Edits to a minibinder against a Tetrahymena monooxygenase family protein

The target, an antibiotic biosynthesis monooxygenase family protein from Tetrahymena thermophila: MADQKLRIVATIKVKPESRDQNLVNAFKALVEETKKEEGNISYILHNDVKDPNTFVFVEEWRSPADIEKHMKSPHFTGFVGKLKAHLVAAPQIVTIRPLL

The starting binder, 82 residues long: MSEEEKINKITSDEFIRLQEVRQELVDKWWKDEGPISPEESVEILLSLMDALREFRRQGKSIDDVEKFFKSLSLEELKKLIQ

Predicted starting complex, target first:
């Protein structure tokens, strides 16, 4: 039986003083490189409409192996290394499936 | 598929469960002593995936991986992933 695609929602909350163009550029670079990965089906960054300091990635991936490769990539490890100083809370990551 | 490929492959259902274990560990330790960093959270998931492969070589299951990681103190968890 073929393995199922994976859908991930990652919520990241940053300090208000960290919310600037440098941070947005870092998100942009991560998104651009991630979308080049063969196993990435989609990778879309959102802002909470009521909280500009809350960012939400909605992602779809072909397989766990592709996500593992992503987590080891320079664009991801570089991004994660820069993120720590900006957070107000641990990133919240949920993996979801269509209910219907 | 080779025996090595079968041991190394993590299915989507298994990945989902390991991701839940990771999130539970992150949430648990956020309250008690201080945050697990984003880098450490990633390393927990990678370590869970590697542990599943290693436990399989020993005839153990994903249940055993979950039990092992949940039994660790924060200090032990950080040492494991460093």

The binder's second helix lies against the target's strand residues Leu6, Ile93 and Thr95 and reaches Pro64 and Ile67. Its third helix runs along the target's Glu68, Met71, Phe76, Val80 and Lys84. All structures and binding effects here are model predictions, and experiments might show otherwise. Every edit is to the binder, and each mutant is compared with the reference, the best design so far, which is initially the starting one.

1. With serine in place of Gln19 and phenylalanine in place of Pro38, the mutant scores level with the reference and is not kept. Ser19 trades packing on target Ile93 for a hydrogen bond to Thr95. Phe38 leaves target Lys84 and Leu87 for a hydrophobic patch including Phe79, Val80 and Leu83, without net benefit.

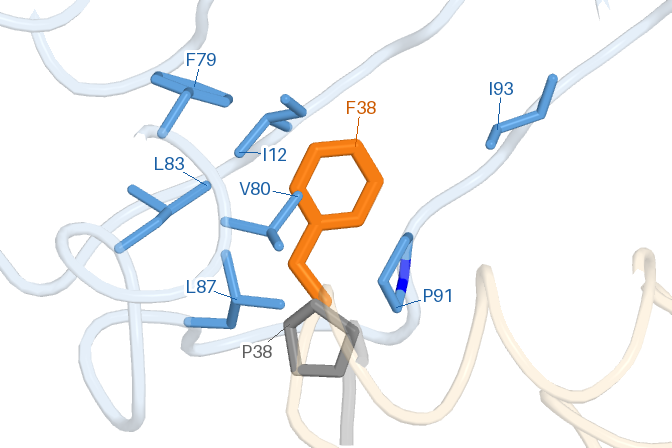
Phenylalanine (orange) in place of Pro38 (gray), with target residues in blue, including Phe79, Val80 and Leu83. In every panel, a dashed line is a polar contact in that particular model; the description keeps to bonds found in a majority of the models.

2. Histidine in place of Ser12, isoleucine in place of Phe15 and tryptophan in place of Gln23 are expected to hurt badly. The original second-helix residues hydrogen-bond to target Asp3, Gln4, Gln92 and Ile93 and rest against Leu6, Pro64 and Ile67. The mutant cannot be placed reliably, so its contacts are unknown.

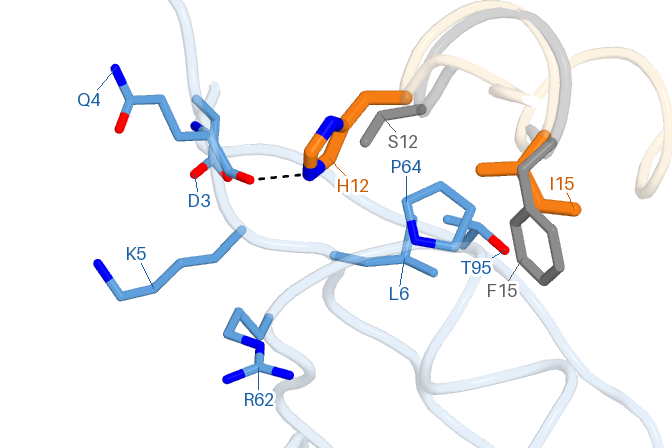
Histidine and isoleucine in place of Ser12 and Phe15, with target Asp3, Leu6 and Pro64.

3. A mutant with glutamate in place of Gln23, alanine in place of Pro38 and glutamine in place of Arg53 scores far below the reference. Position 23 loses its hydrogen bonds to target Gln92 and Ile93, Ala38 meets only Val80, and the salt bridge to Glu68 disappears. Any of these losses could contribute.

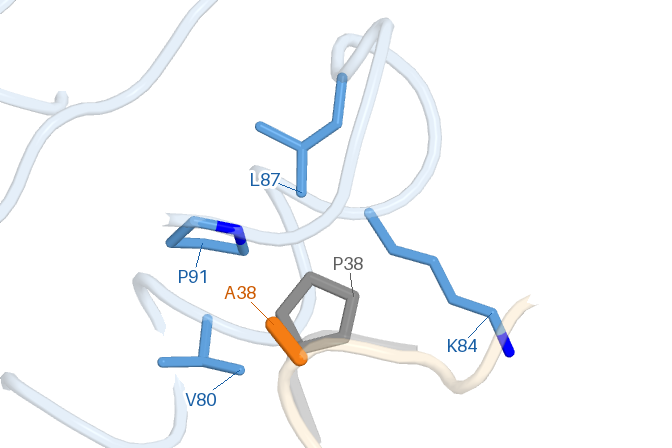
Alanine in place of Pro38, with target Val80, Lys84 and Leu87.

4. Alanine in place of Asp13 and isoleucine in place of Leu46 are expected to make little difference, and are not kept. Ile46 covers target Met71 and Lys72 as leucine does. Ala13 gives up the salt bridge to target Arg97, which therefore seems dispensable.

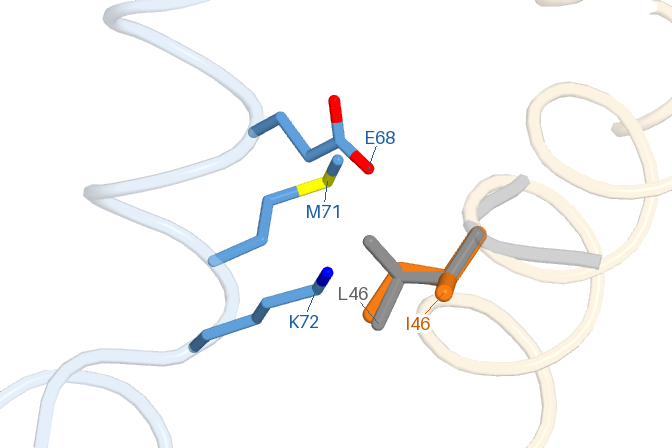
Isoleucine in place of Leu46, with target Glu68, Met71 and Lys72.

5. Phenylalanine in place of Ile10, valine in place of Thr11 and phenylalanine in place of Leu45 make the mutant much less likely to bind, by the model. The two loop residues settle more closely against target Pro64 and Gln4, while binder Ser12 rearranges its hydrogen bonds. Phe45 still meets target Met71, so the contacts do not explain so large a drop.

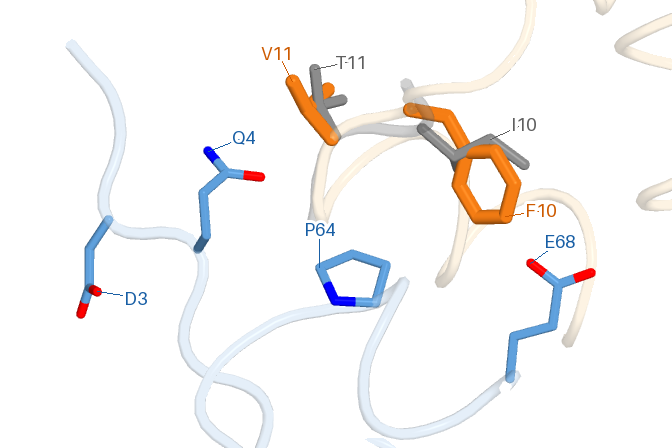
Phenylalanine and valine in place of Ile10 and Thr11, with target Gln4 and Pro64.

6. With isoleucine in place of Phe15 and leucine in place of Val42, the mutant is far inferior by the score. Ile15 keeps target Leu6 and Pro64 but misses Ile67, and Leu42 keeps Met71 and Phe76 but misses Val80. Both are still hydrophobic, which suggests that shape matters too.

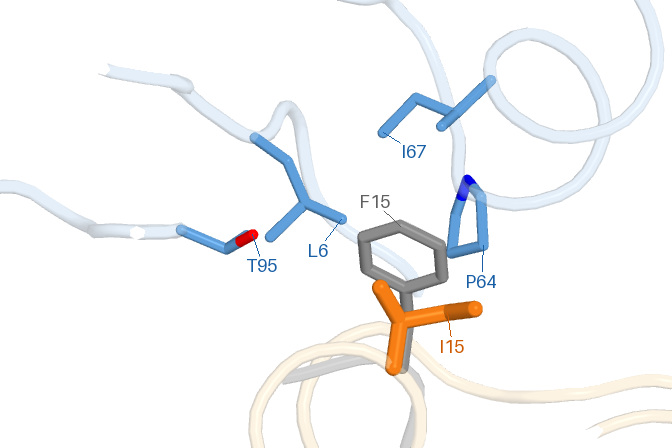
Isoleucine in place of Phe15, with target Leu6, Pro64 and Ile67.

7. Valine in place of Ile10, valine in place of Leu45 and phenylalanine in place of Leu46 are expected to hurt. The valines keep their predecessors' contacts. Phe46 spreads onto target Glu68, while binder Val42 loses target Met71, so the ring may disturb the third helix's fit.

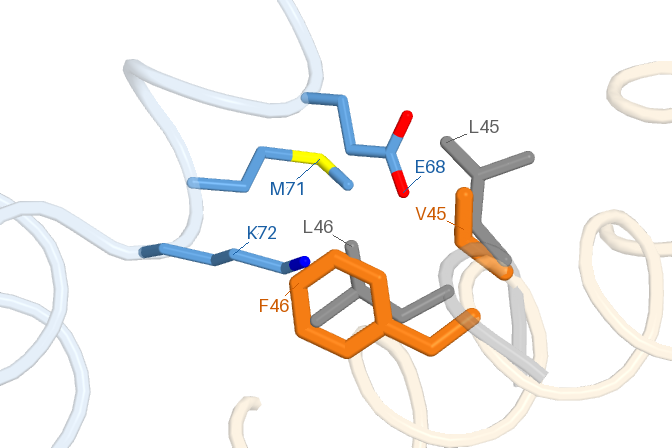
Phenylalanine and valine in place of Leu46 and Leu45, with target Glu68, Met71 and Lys72.

8. Given leucine in place of Ser12, tryptophan in place of Arg22 and phenylalanine in place of Val42, the mutant scores below the reference. Leu12 lacks serine's bonds to target Asp3, Trp22 stays on Ile93, and Phe42 exchanges Met71 for Ile93. Binder Ile16 also leaves target Leu6, perhaps because the added bulk shifts the helices.

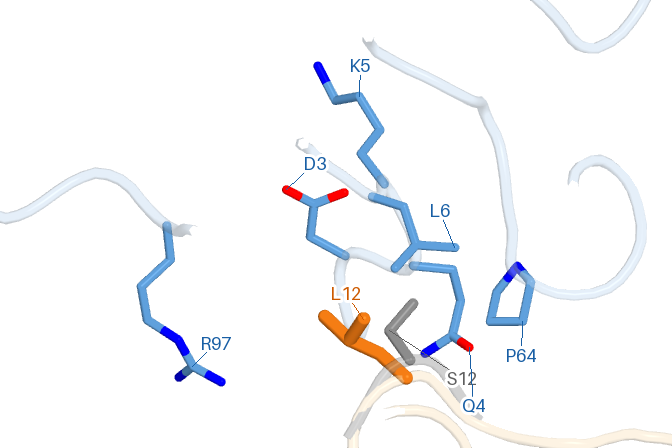
Leucine in place of Ser12, with target Asp3, Gln4 and Leu6.

9. Phenylalanine in place of Ile10 and serine in place of Pro38 leave the mutant less likely to bind, by the model. Position 10 remains peripheral, though binder Ser12 again rearranges its bonds. Ser38 trades target Lys84 and Leu87 for Val80 alone, and a small polar group may cover this largely nonpolar surface poorly.

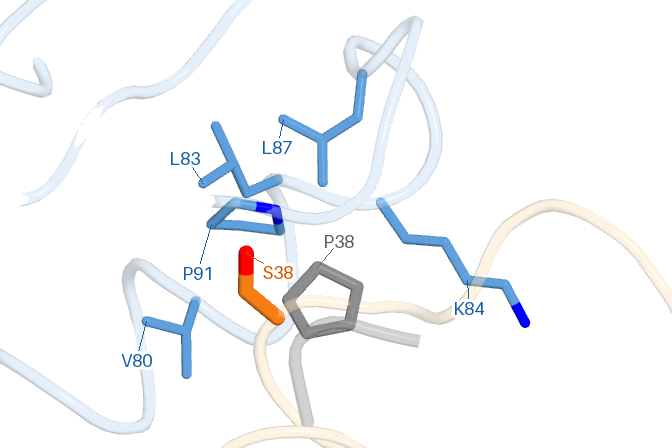
Serine in place of Pro38, with target Val80, Lys84 and Leu87.

10. The mutant with valine in place of Ile10, tyrosine in place of Thr11 and tyrosine in place of Arg22 scores about the same as the reference, which stays. Val10 and Tyr11 move onto target Pro64 and Gln4, while Tyr22 only grazes Ile93. Binder Ser12 swaps its hydrogen bonds for a backbone bond to target Gln4, so the original set seems unnecessary.

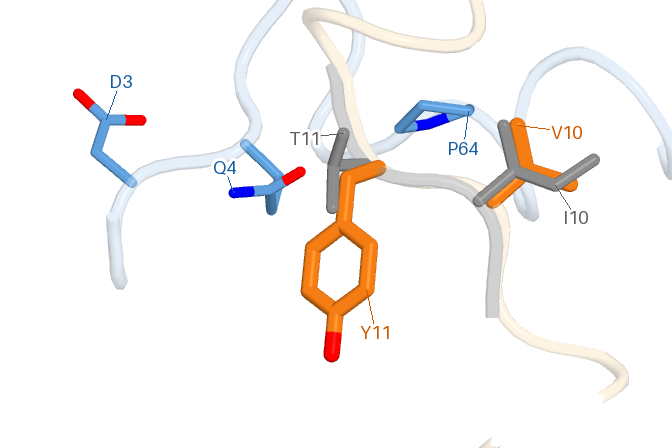
Tyrosine and valine in place of Thr11 and Ile10, with target Asp3, Gln4 and Pro64.

11. Tyrosine in place of Ser37 and leucine in place of Val42 give a mutant that is inferior by the score. Tyr37 lies against target Lys84 as serine does. Leu42 again misses target Val80, and binder Gln23 loses its bond to the target's Ile93 backbone. A side chain larger than valine may sit awkwardly here.

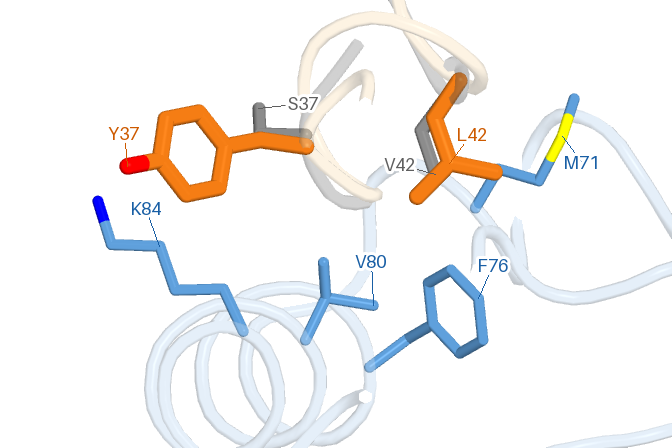
Leucine and tyrosine in place of Val42 and Ser37, with target Met71, Phe76, Val80 and Lys84.

12. Threonine in place of Ser2 and alanine in place of Ser12 are expected to help, and this mutant becomes the reference. Position 2 stays off the target. Ala12 drops the bonds to target Asp3 but still fits against Gln4 and Leu6, with a backbone hydrogen bond to Gln4. Alanine's small size and helix preference may suit this spot, although the two edits are not separated.

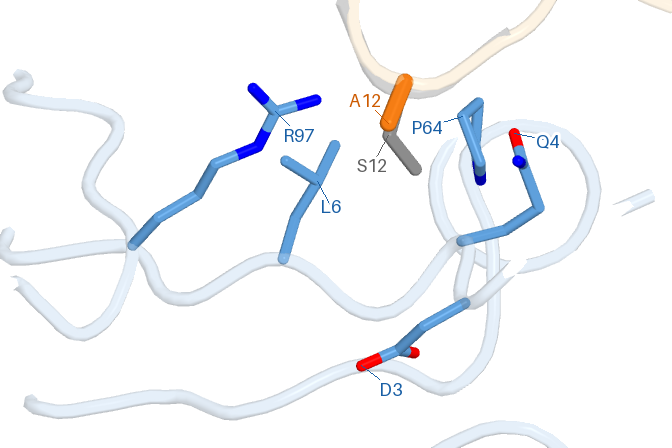
Alanine in place of Ser12, with target Asp3, Gln4 and Leu6.

13. With isoleucine in place of Phe15, tyrosine in place of Pro38 and asparagine in place of Met49, the mutant scores far below the new reference. Ile15 again falls short of target Ile67. Tyr38 moves into the hydrophobic patch around target Val80 and Leu83, and Asn49 replaces packing on Glu68 with a hydrogen bond. These new contacts apparently do not offset the losses.

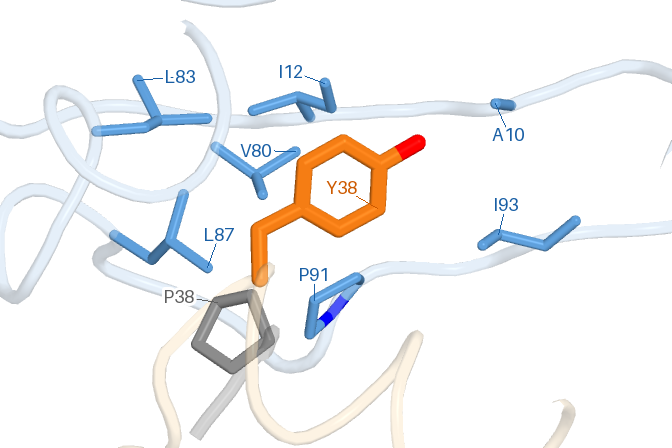
Tyrosine in place of Pro38, with target Val80, Leu83, Pro91 and Ile93.

14. Methionine in place of Phe15, isoleucine in place of Glu39 and tyrosine in place of Leu46 are expected to hurt severely. Even flexible methionine misses target Ile67. Ile39 keeps target Val80 but loses Gly81, and Tyr46 adds a hydrogen bond to the Met71 backbone. The missing ring at position 15 is a plausible cause.

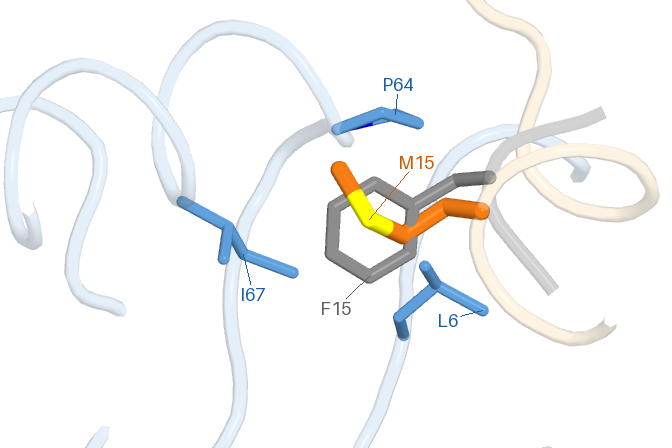
Methionine in place of Phe15, with target Leu6, Pro64 and Ile67.

15. A mutant carrying phenylalanine in place of Lys9, asparagine in place of Ser37 and leucine in place of Lys70 is more likely to bind, by the model, and becomes the reference. Phe9 rests on target Gln4, which lysine only brushes. Asn37 releases target Lys84, binder Pro38 gains target Val80, and Leu70 stays off the interface. The added packing may account for the gain, but no edit is tested alone.

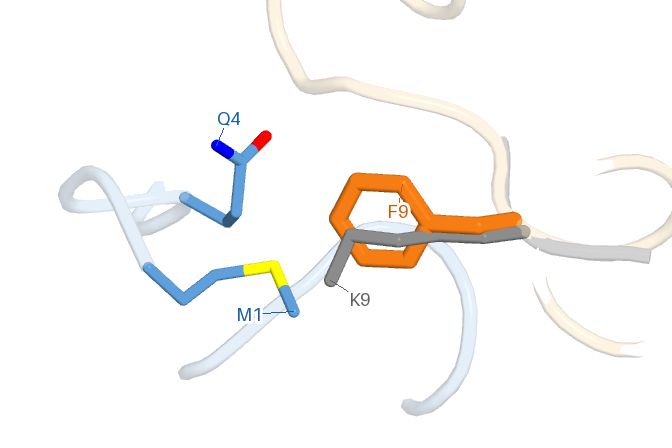
Phenylalanine in place of Lys9, with target Met1 and Gln4.

16. Valine in place of Ile16, valine in place of Ile36 and phenylalanine in place of Leu46 make the mutant inferior by the score. The shorter Val16 exchanges target Leu6 and Arg97 for Thr95, and binder Gln19 loses a hydrogen bond to that threonine. Val36 remains marginal, and Phe46 gains no contact over leucine. Weaker coverage of the target's strands may be responsible.

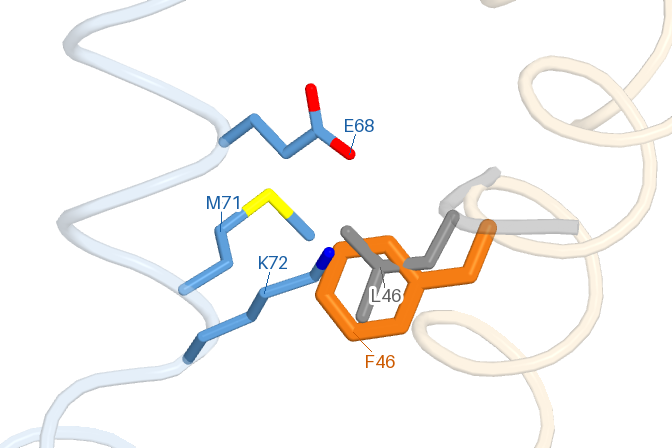
Phenylalanine in place of Leu46, with target Glu68, Met71 and Lys72.

17. With tyrosine in place of Asp13, valine in place of Phe15 and valine in place of Met49, the mutant is far less likely to bind, by the model. The edits remove the salt bridge to target Arg97 and shorten the side chains facing Ile67 and Glu68. No dependable complex emerges, so new contacts cannot be read.

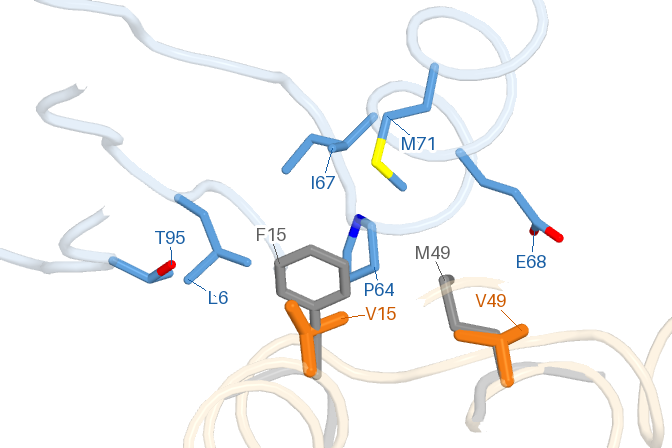
Valines in place of Phe15 and Met49, laid onto the reference's pose, with target Leu6, Ile67 and Glu68.

18. Leucine in place of Arg22 and lysine in place of Met49 put the mutant far below the reference by the score. Leu22 loses an already faint contact with target Ile93, while Lys49 adds a salt bridge to Glu68. Binder Phe15 and Gln19 both lose target Thr95. Charge pairing apparently does not compensate, though the cause is uncertain.

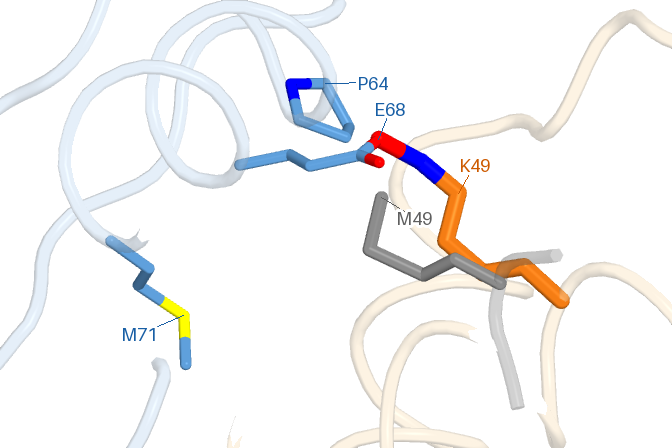
Lysine in place of Met49, with target Pro64, Glu68 and Met71.

The best design is mutant 15, which scores above the start and has a confidently predicted interface. It carries Thr2, Phe9, Ala12, Asn37 and Leu70: MTEEEKINFITADEFIRLQEVRQELVDKWWKDEGPINPEESVEILLSLMDALREFRRQGKSIDDVEKFFLSLSLEELKKLIQ

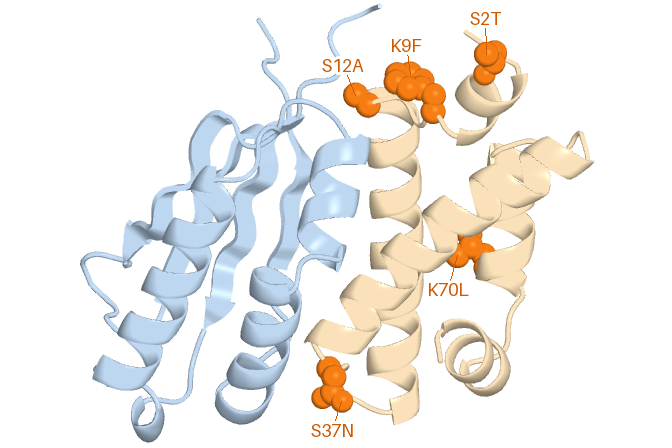
The final complex, with the target pale blue, the binder pale orange and side chains that differ from the start as orange spheres.

The predictions favor close-fitting nonpolar side chains on both binding helices, though edits always come in groups and single positions are judged by inference. The clearest preference is binder Phe15, spanning target Leu6, Pro64 and Ile67, since every mutant without it scores far lower. Nearby, the model favors a small residue at 12, isoleucine at 16 against target Leu6, and possibly an aromatic ring at 9 against target Gln4.

On the third helix, the favored set is Pro38 near target Val80 and Leu87, compact Val42 against Met71 and Phe76, leucine at 45 and leucine or isoleucine at 46 over Met71, and Met49 with Arg53 at Glu68. The predictions discourage bulk at 12 and 42, rings at 45 and 46, small substitutes at 38, and polar or shorter residues at 49. Extra hydrogen bonds or salt bridges are not expected to make up for a poorer fit.